Side-chain substitutions in a minibinder against a pathogenicity locus protein

The starting design was an 88-residue helical minibinder, modelled with its first two helices and their connecting loop lying against a pathogenicity locus protein from Alphaproteobacteria, or possibly one domain of it. All structures and binding effects described here were computed, not measured.

Target sequence: MKLPLHDDERRALRGARVRLGDVADLGADALGQATGIAPARCAELTALARFQRLGSVGPSLAADLWRLGYADVENLCGENPAQMYTQFCELVGQRVDPCVEDVFRCAVAQAQNPELPEEQRQWWFWTPMRGQARVDEASPGR

Starting design: MDEKKKELLKRFKKKLRERLKELGYEKLVEAPDEEYEYESFVEDAEYIVEELAGDHKDAFKEIGLKRLSKAEFKKMVKEVYEEIKKEE

Predicted complex (target, then binder):
Amino acid sequence: MKLPLHDDERRALRGARVRLGDVADLGADALGQATGIAPARCAELTALARFQRLGSVGPSLAADLWRLGYADVENLCGENPAQMYTQFCELVGQRVDPCVEDVFRCAVAQAQNPELPEEQRQWWFWTPMRGQARVDEASPGR
Amino acid sequence: MDEKKKELLKRFKKKLRERLKELGYEKLVEAPDEEYEYESFVEDAEYIVEELAGDHKDAFKEIGLKRLSKAEFKKMVKEVYEEIKKEE
Repeated sequence: MKLPLHDDERRALRGARVRLGDVADLGADALGQATGIAPARCAELTALARFQRLGSVGPSLAADLWRLGYADVENLCGENPAQMYTQFCELVGQRVDPCVEDVFRCAVAQAQNPELPEEQRQWWFWTPMRGQARVDEASPGR
Repeated sequence: MDEKKKELLKRFKKKLRERLKELGYEKLVEAPDEEYEYESFVEDAEYIVEELAGDHKDAFKEIGLKRLSKAEFKKMVKEVYEEIKKEE
């Protein structure tokens, strides 16, 4: 797991004895109290760390979710991955790789079911569902 | 080991040390927190190596090397840590 920390933020985490792996569990308020990093930045770093706990979600995809306005994993519940993809393409001003929708779908499925089997935490599991409006409670397999 | 590779790695190690000191590792925390300090040191070294590999990508290509191996990285980080520790 990687966070897009500036040098002063890296020094602040070290000084506070905060490991990168601790950020998701601490939460934004405790991170800010421990490190002195601004509240809005703590919210961003916490969200990025929590998103990267999801299978198939790396640092880049976590940043994409943040740019779309998602502040926590819970905010993904009930979202439409096809719409997330369209909105993201509009946000960046060009068509991005369609597998980004598959990763969004994987992330939404994991937010809705924390006990999702490992096979379904892989983004390519969701490629056949591409274009569908929602990740419903029904199983995505055949 | 080829002499160009040795020279590249020596310069890379020097840059790594400089960057770690900029992040505050010129003075290392000792026991009982030494294990935590080393883990933090390794995490920050990983980020710096990515920076430096980007800055030196052409030099790596010239010697037929795409990036540091895991073993080379671990050895370099440990050497830098012990060198800084001895300076204090």

The target presented a strongly basic surface. Its Arg10, Arg14, Arg17, Arg19 and Lys2 formed salt bridges with binder Asp44, Glu37, Asp33, Glu39 and Glu50, respectively, while its Asp7 paired with the binder's own Arg19. Binder Leu23, Tyr25, Tyr36 and Tyr47 supplied packing, and the loop backbone hydrogen-bonded to target Arg14. Each mutant was compared with the best design up to that point, termed the working design.

The first mutant combined Y25L and E39Q, and was computed to be strongly unfavorable. Binder Tyr25, in the loop, had rested against target Arg14, and Glu39, in helix 2, had paired with target Arg19. With both the ring and the charge removed, no reliable binding mode emerged, although their separate effects could not be distinguished.

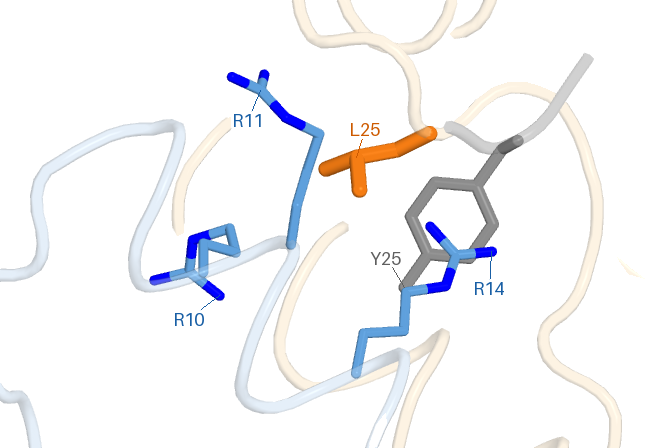
Y25L near target Arg10, Arg11 and Arg14, with the old side chain in gray, the new one in orange and target residues in blue. These views use one predicted model apiece and draw its polar contacts as dashes; the text goes by what most predictions agree on, which may be fewer bonds.

I84V, in helix 3, underperformed severely in silico and could not be placed with confidence. Binder Ile84 had made no consistent contact with the target, so the interface offered no explanation; an effect on the binder's own packing was possible.

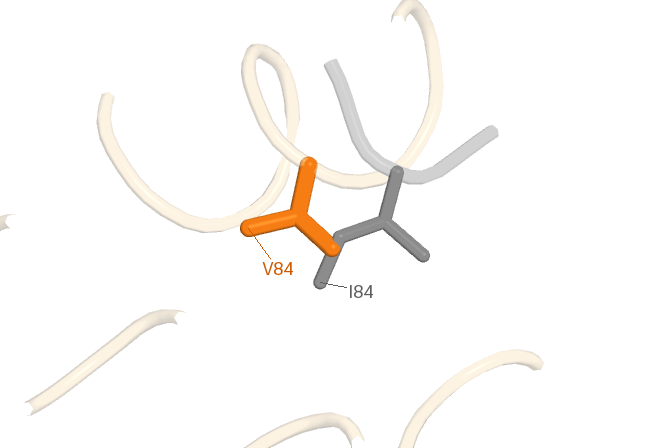
I84V, with no target residue close enough to be drawn.

With Y47H, the modelled interface improved. Binder Tyr47, in helix 2, had only packed against target Arg10, whereas histidine kept that packing and added a hydrogen bond, presumably because an uncharged imidazole can accept one from a guanidinium group. Binder Tyr36 also gained packing against target Arg14. This mutant became the working design.

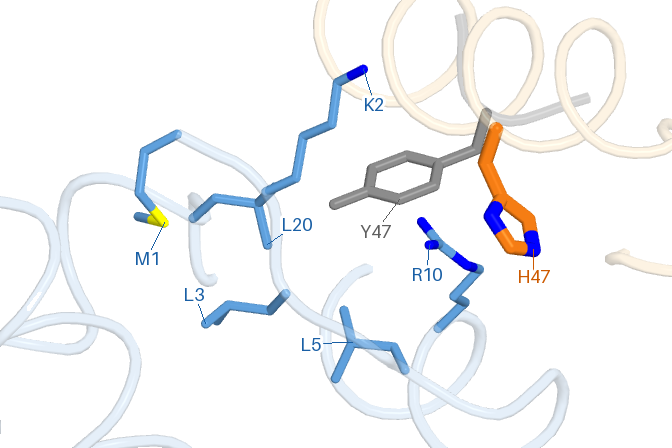
Y47H with nearby target residues, including Lys2, Arg10 and Leu20.

L28S together with E46D was computed to be unfavorable. In helix 2, binder Asp46 formed a salt bridge with target Lys2, which Glu46 had only grazed. Loop position 28 had no steady target contact as either residue, yet binder Lys27 lost its backbone hydrogen bond to target Arg14, and Asp33 its salt bridge with target Arg17. Leu28 may have braced the loop, but neither substitution was tested alone.

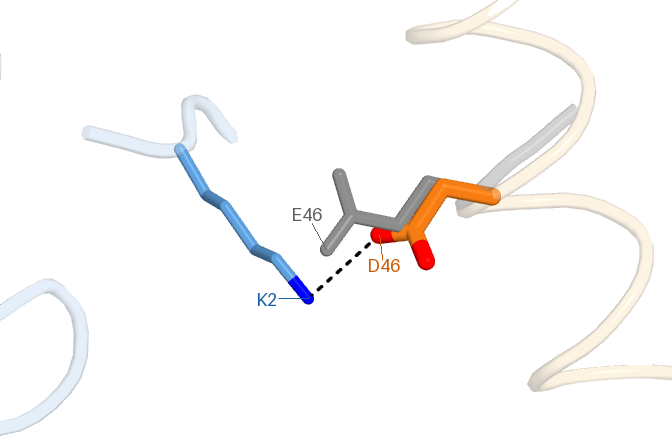
E46D beside target Lys2.

The modelled interface deteriorated sharply with L23M. Binder Leu23, in helix 1, had packed against target Asp7, and the methionine mutant found no dependable position on the target. Both residues are hydrophobic, so the compact, branched shape of leucine probably mattered.

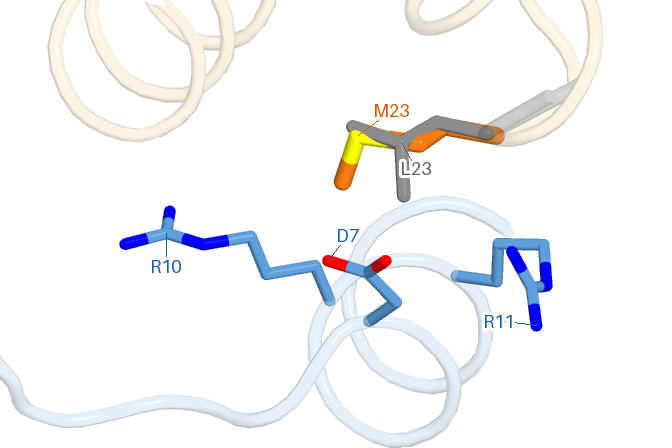
L23M beside target Asp7, Arg10 and Arg11.

Y36R underperformed by a wide margin in silico. Binder Tyr36, in helix 2, had hydrogen-bonded to the backbone of target Leu13 and Val18 while packing against target Arg14, Arg17, Val18 and Arg19. Arginine removed that ring and brought a positive charge to a basic patch, which plausibly explained why no credible complex was obtained.

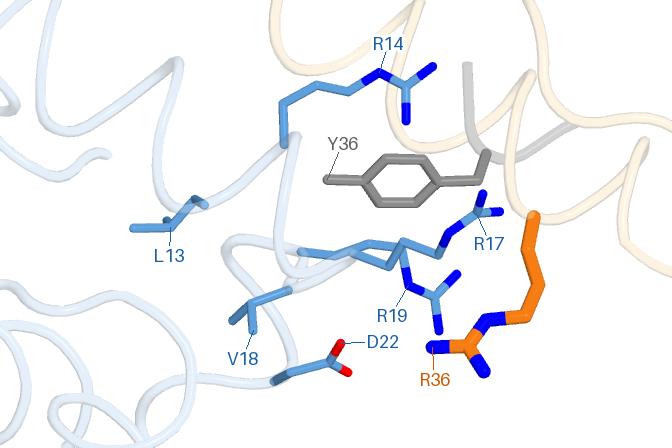
Y36R among target Leu13, Arg14, Arg17, Val18, Arg19 and Asp22.

D44Y was computed to be highly unfavorable. Binder Asp44, in helix 2, had formed a salt bridge with target Arg10, and the mutant's placement became uncertain. A bulky, neutral ring apparently could not stand in for the small carboxylate.

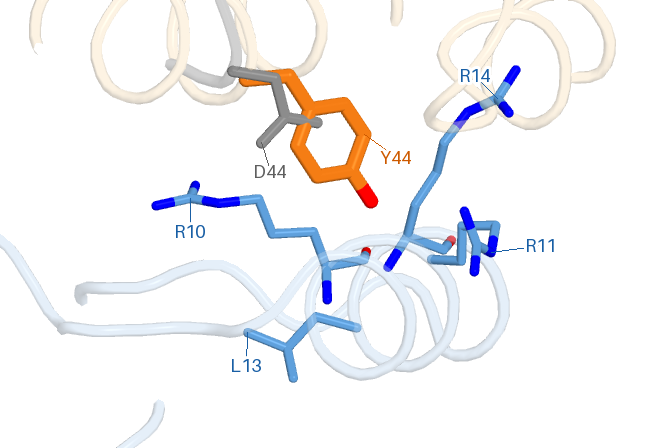
D44Y overlaid on the earlier design's pose, near target Arg10, Arg11, Leu13 and Arg14.

On introducing E37D, the modelled interface deteriorated markedly, leaving no well-defined arrangement. Binder Glu37, in helix 2, had paired with target Arg14. Aspartate retains the charge but is one methylene shorter, suggesting that this salt bridge depended on reach.

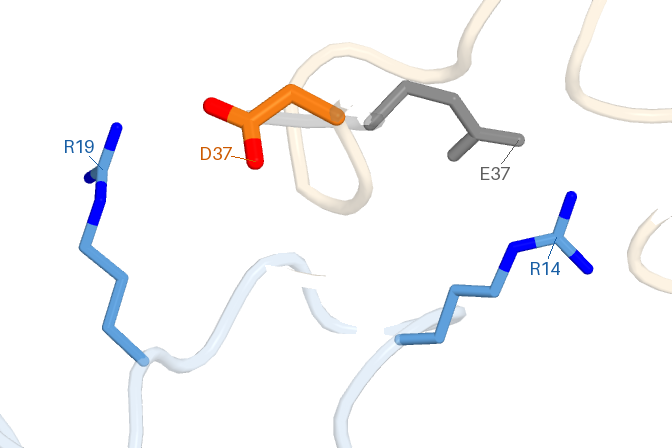
E37D overlaid on the earlier design's pose, near target Arg14 and Arg19.

R19Q, in helix 1, fell far short of the working design in silico. Binder Arg19 had formed a salt bridge with target Asp7, an acidic residue on this otherwise basic face. Glutamine is polar but neutral, and the missing charge may have been why the mutant could not be positioned reliably.

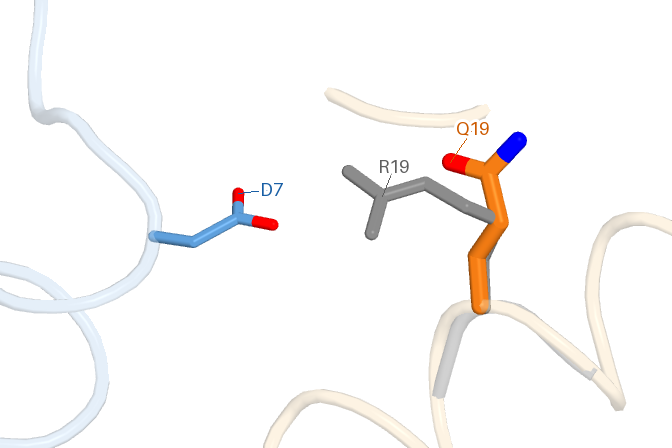
R19Q overlaid on the earlier design's pose, near target Asp7.

The pair R19S and D44R was computed to be very unfavorable and gave no trustworthy complex. Binder Ser19 lacked the charge that had engaged target Asp7, while Arg44 put a like charge where the salt bridge to target Arg10 had been. Either could have sufficed, judging from the single substitutions at these positions.

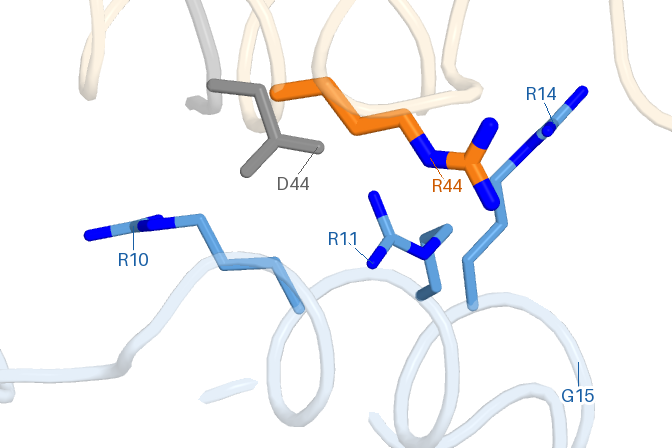
D44R overlaid on the earlier design's pose, near target Arg10, Arg11, Arg14 and Gly15.

E43A with E46P greatly underperformed in silico, and the binding mode was unresolved. Binder Glu43 had packed against target Leu20, and Glu46 had only brushed target Lys2. Alanine offered less packing surface and proline may have distorted helix 2, but the two effects were not separated.

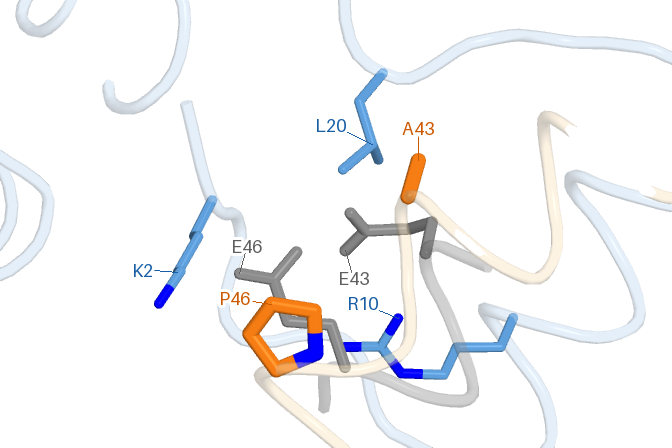
E43A and E46P overlaid on the earlier design's pose, near target Lys2, Arg10 and Leu20.

E39Y outperformed the working design in silico. Binder Glu39 had formed a salt bridge with target Arg19; tyrosine instead packed against that arginine and hydrogen-bonded to the backbone of target Leu20. A broad ring with a polar tip seemed to suit this target loop better than an exposed ion pair. The substitution was carried forward alongside Y47H.

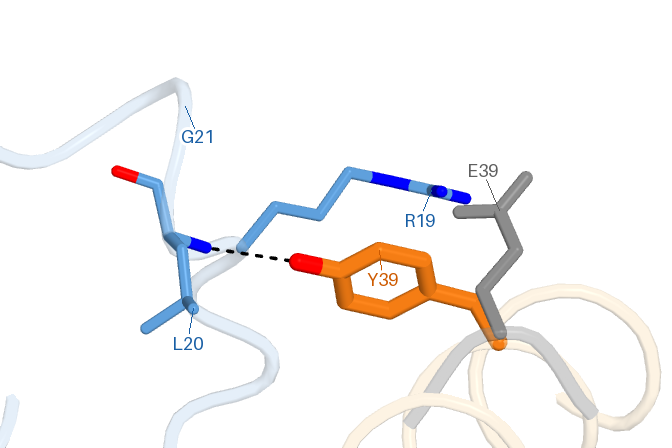
E39Y beside target Arg19, Leu20 and Gly21.

When G24N and D44G were combined, the modelled interface deteriorated drastically and no convincing placement remained. The backbone of binder Gly24 had hydrogen-bonded to target Arg14, and Asp44 had both packed and paired with target Arg10. Asparagine might have crowded the loop, but every mutant lacking Asp44 had a poor prediction, so its loss alone was a plausible cause.

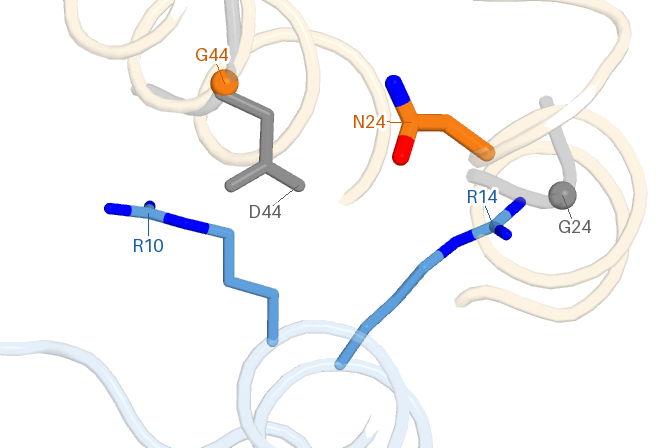
G24N and D44G overlaid on the earlier design's pose, near target Arg10 and Arg14.

E22A, in helix 1, was computed to be unfavorable. Binder position 22 kept its backbone hydrogen bond to target Arg11, and binder Glu50 even gained packing against target Lys2. The contacts therefore did not account for the result, though losing a negative charge near a basic surface may have contributed.

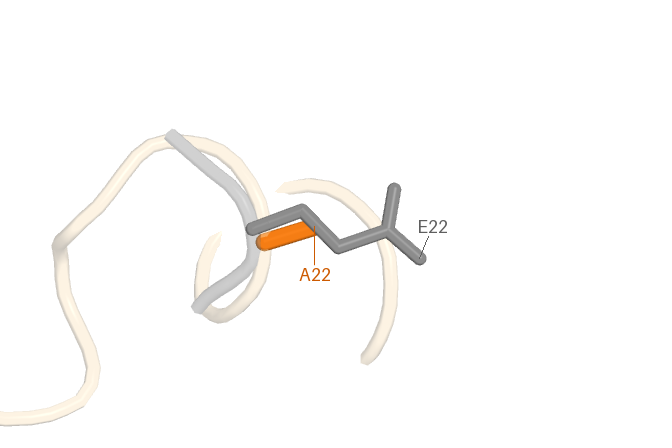
E22A, with no target residue near enough to be shown.

The modelled interface improved with V29I and S69P, both in loops. Binder Val29 had scarcely reached target Arg14, whereas the larger isoleucine packed against target Arg14 and Arg17. Position 69 made no lasting target contact before or after. The added packing was the more visible explanation, but an indirect contribution from proline could not be excluded. Both substitutions entered the working design.

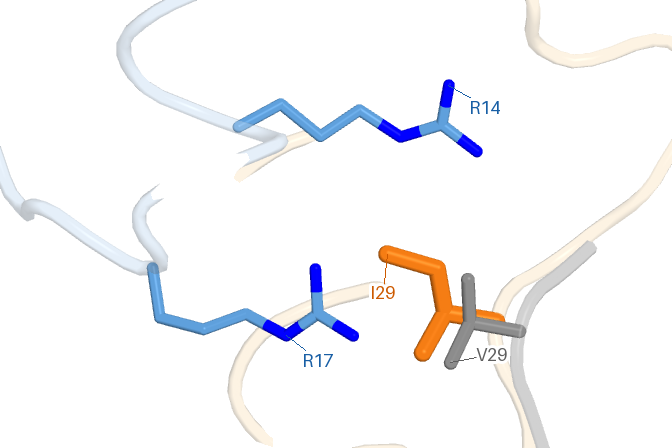
V29I beside target Arg14 and Arg17.

The reversion Y39E was computed to be strongly unfavorable. Binder Glu39 restored the salt bridge with target Arg19 but gave up the ring packing and the hydrogen bond to the target Leu20 backbone. Binder Leu23 also lost its backbone hydrogen bond to target Arg11. The predicted preference for tyrosine thus held in a second background.

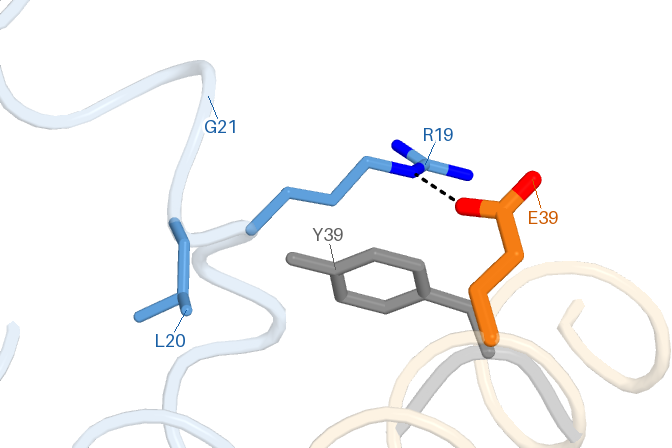
Y39E beside target Arg19, Leu20 and Gly21.

E35Q, in helix 2, underperformed in silico. Binder position 35 made only glancing contact with target Arg19 as either residue, but the backbone hydrogen bond from binder Leu23 to target Arg11 was lost. Weaker long-range attraction was a possible cause, although the local contacts did not explain that distant change.

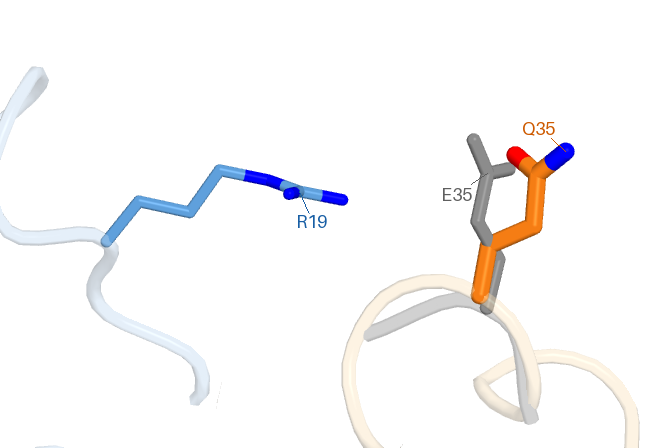
E35Q beside target Arg19.

The best design overall carried V29I, E39Y, Y47H and S69P. It far outperformed the starting design in silico, and its interface was predicted with confidence.

Final design: MDEKKKELLKRFKKKLRERLKELGYEKLIEAPDEEYEYYSFVEDAEHIVEELAGDHKDAFKEIGLKRLPKAEFKKMVKEVYEEIKKEE

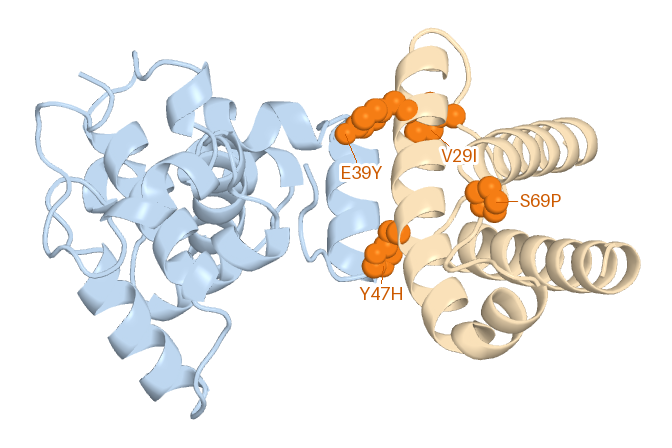
The final complex, with the target in pale blue, the binder in pale orange and side chains that differ from the start as orange spheres.

Taken together, the predictions favored a binder that met the target's arginines with both charge and packing. Target Arg10 was best served by binder Asp44 and His47, and target Arg14 by the full reach of Glu37, packing from Tyr25 and Ile29, and the backbone of Gly24 and Lys27. Binder Asp33 and Glu50 paired with target Arg17 and Lys2. Around the target loop from Arg17 to Leu20, tyrosines at binder positions 36 and 39 were preferred, combining ring packing with hydrogen bonds to the target backbone. In helix 1, the models favored branched Leu23 and retention of Arg19, although the latter's salt bridge with target Asp7 was not among the final contacts. They disfavored placing positive charge against the basic patch, shortening Glu37, replacing Asp44, neutralizing peripheral Glu22 or Glu35, and trimming Ile84 despite its lack of steady target contact.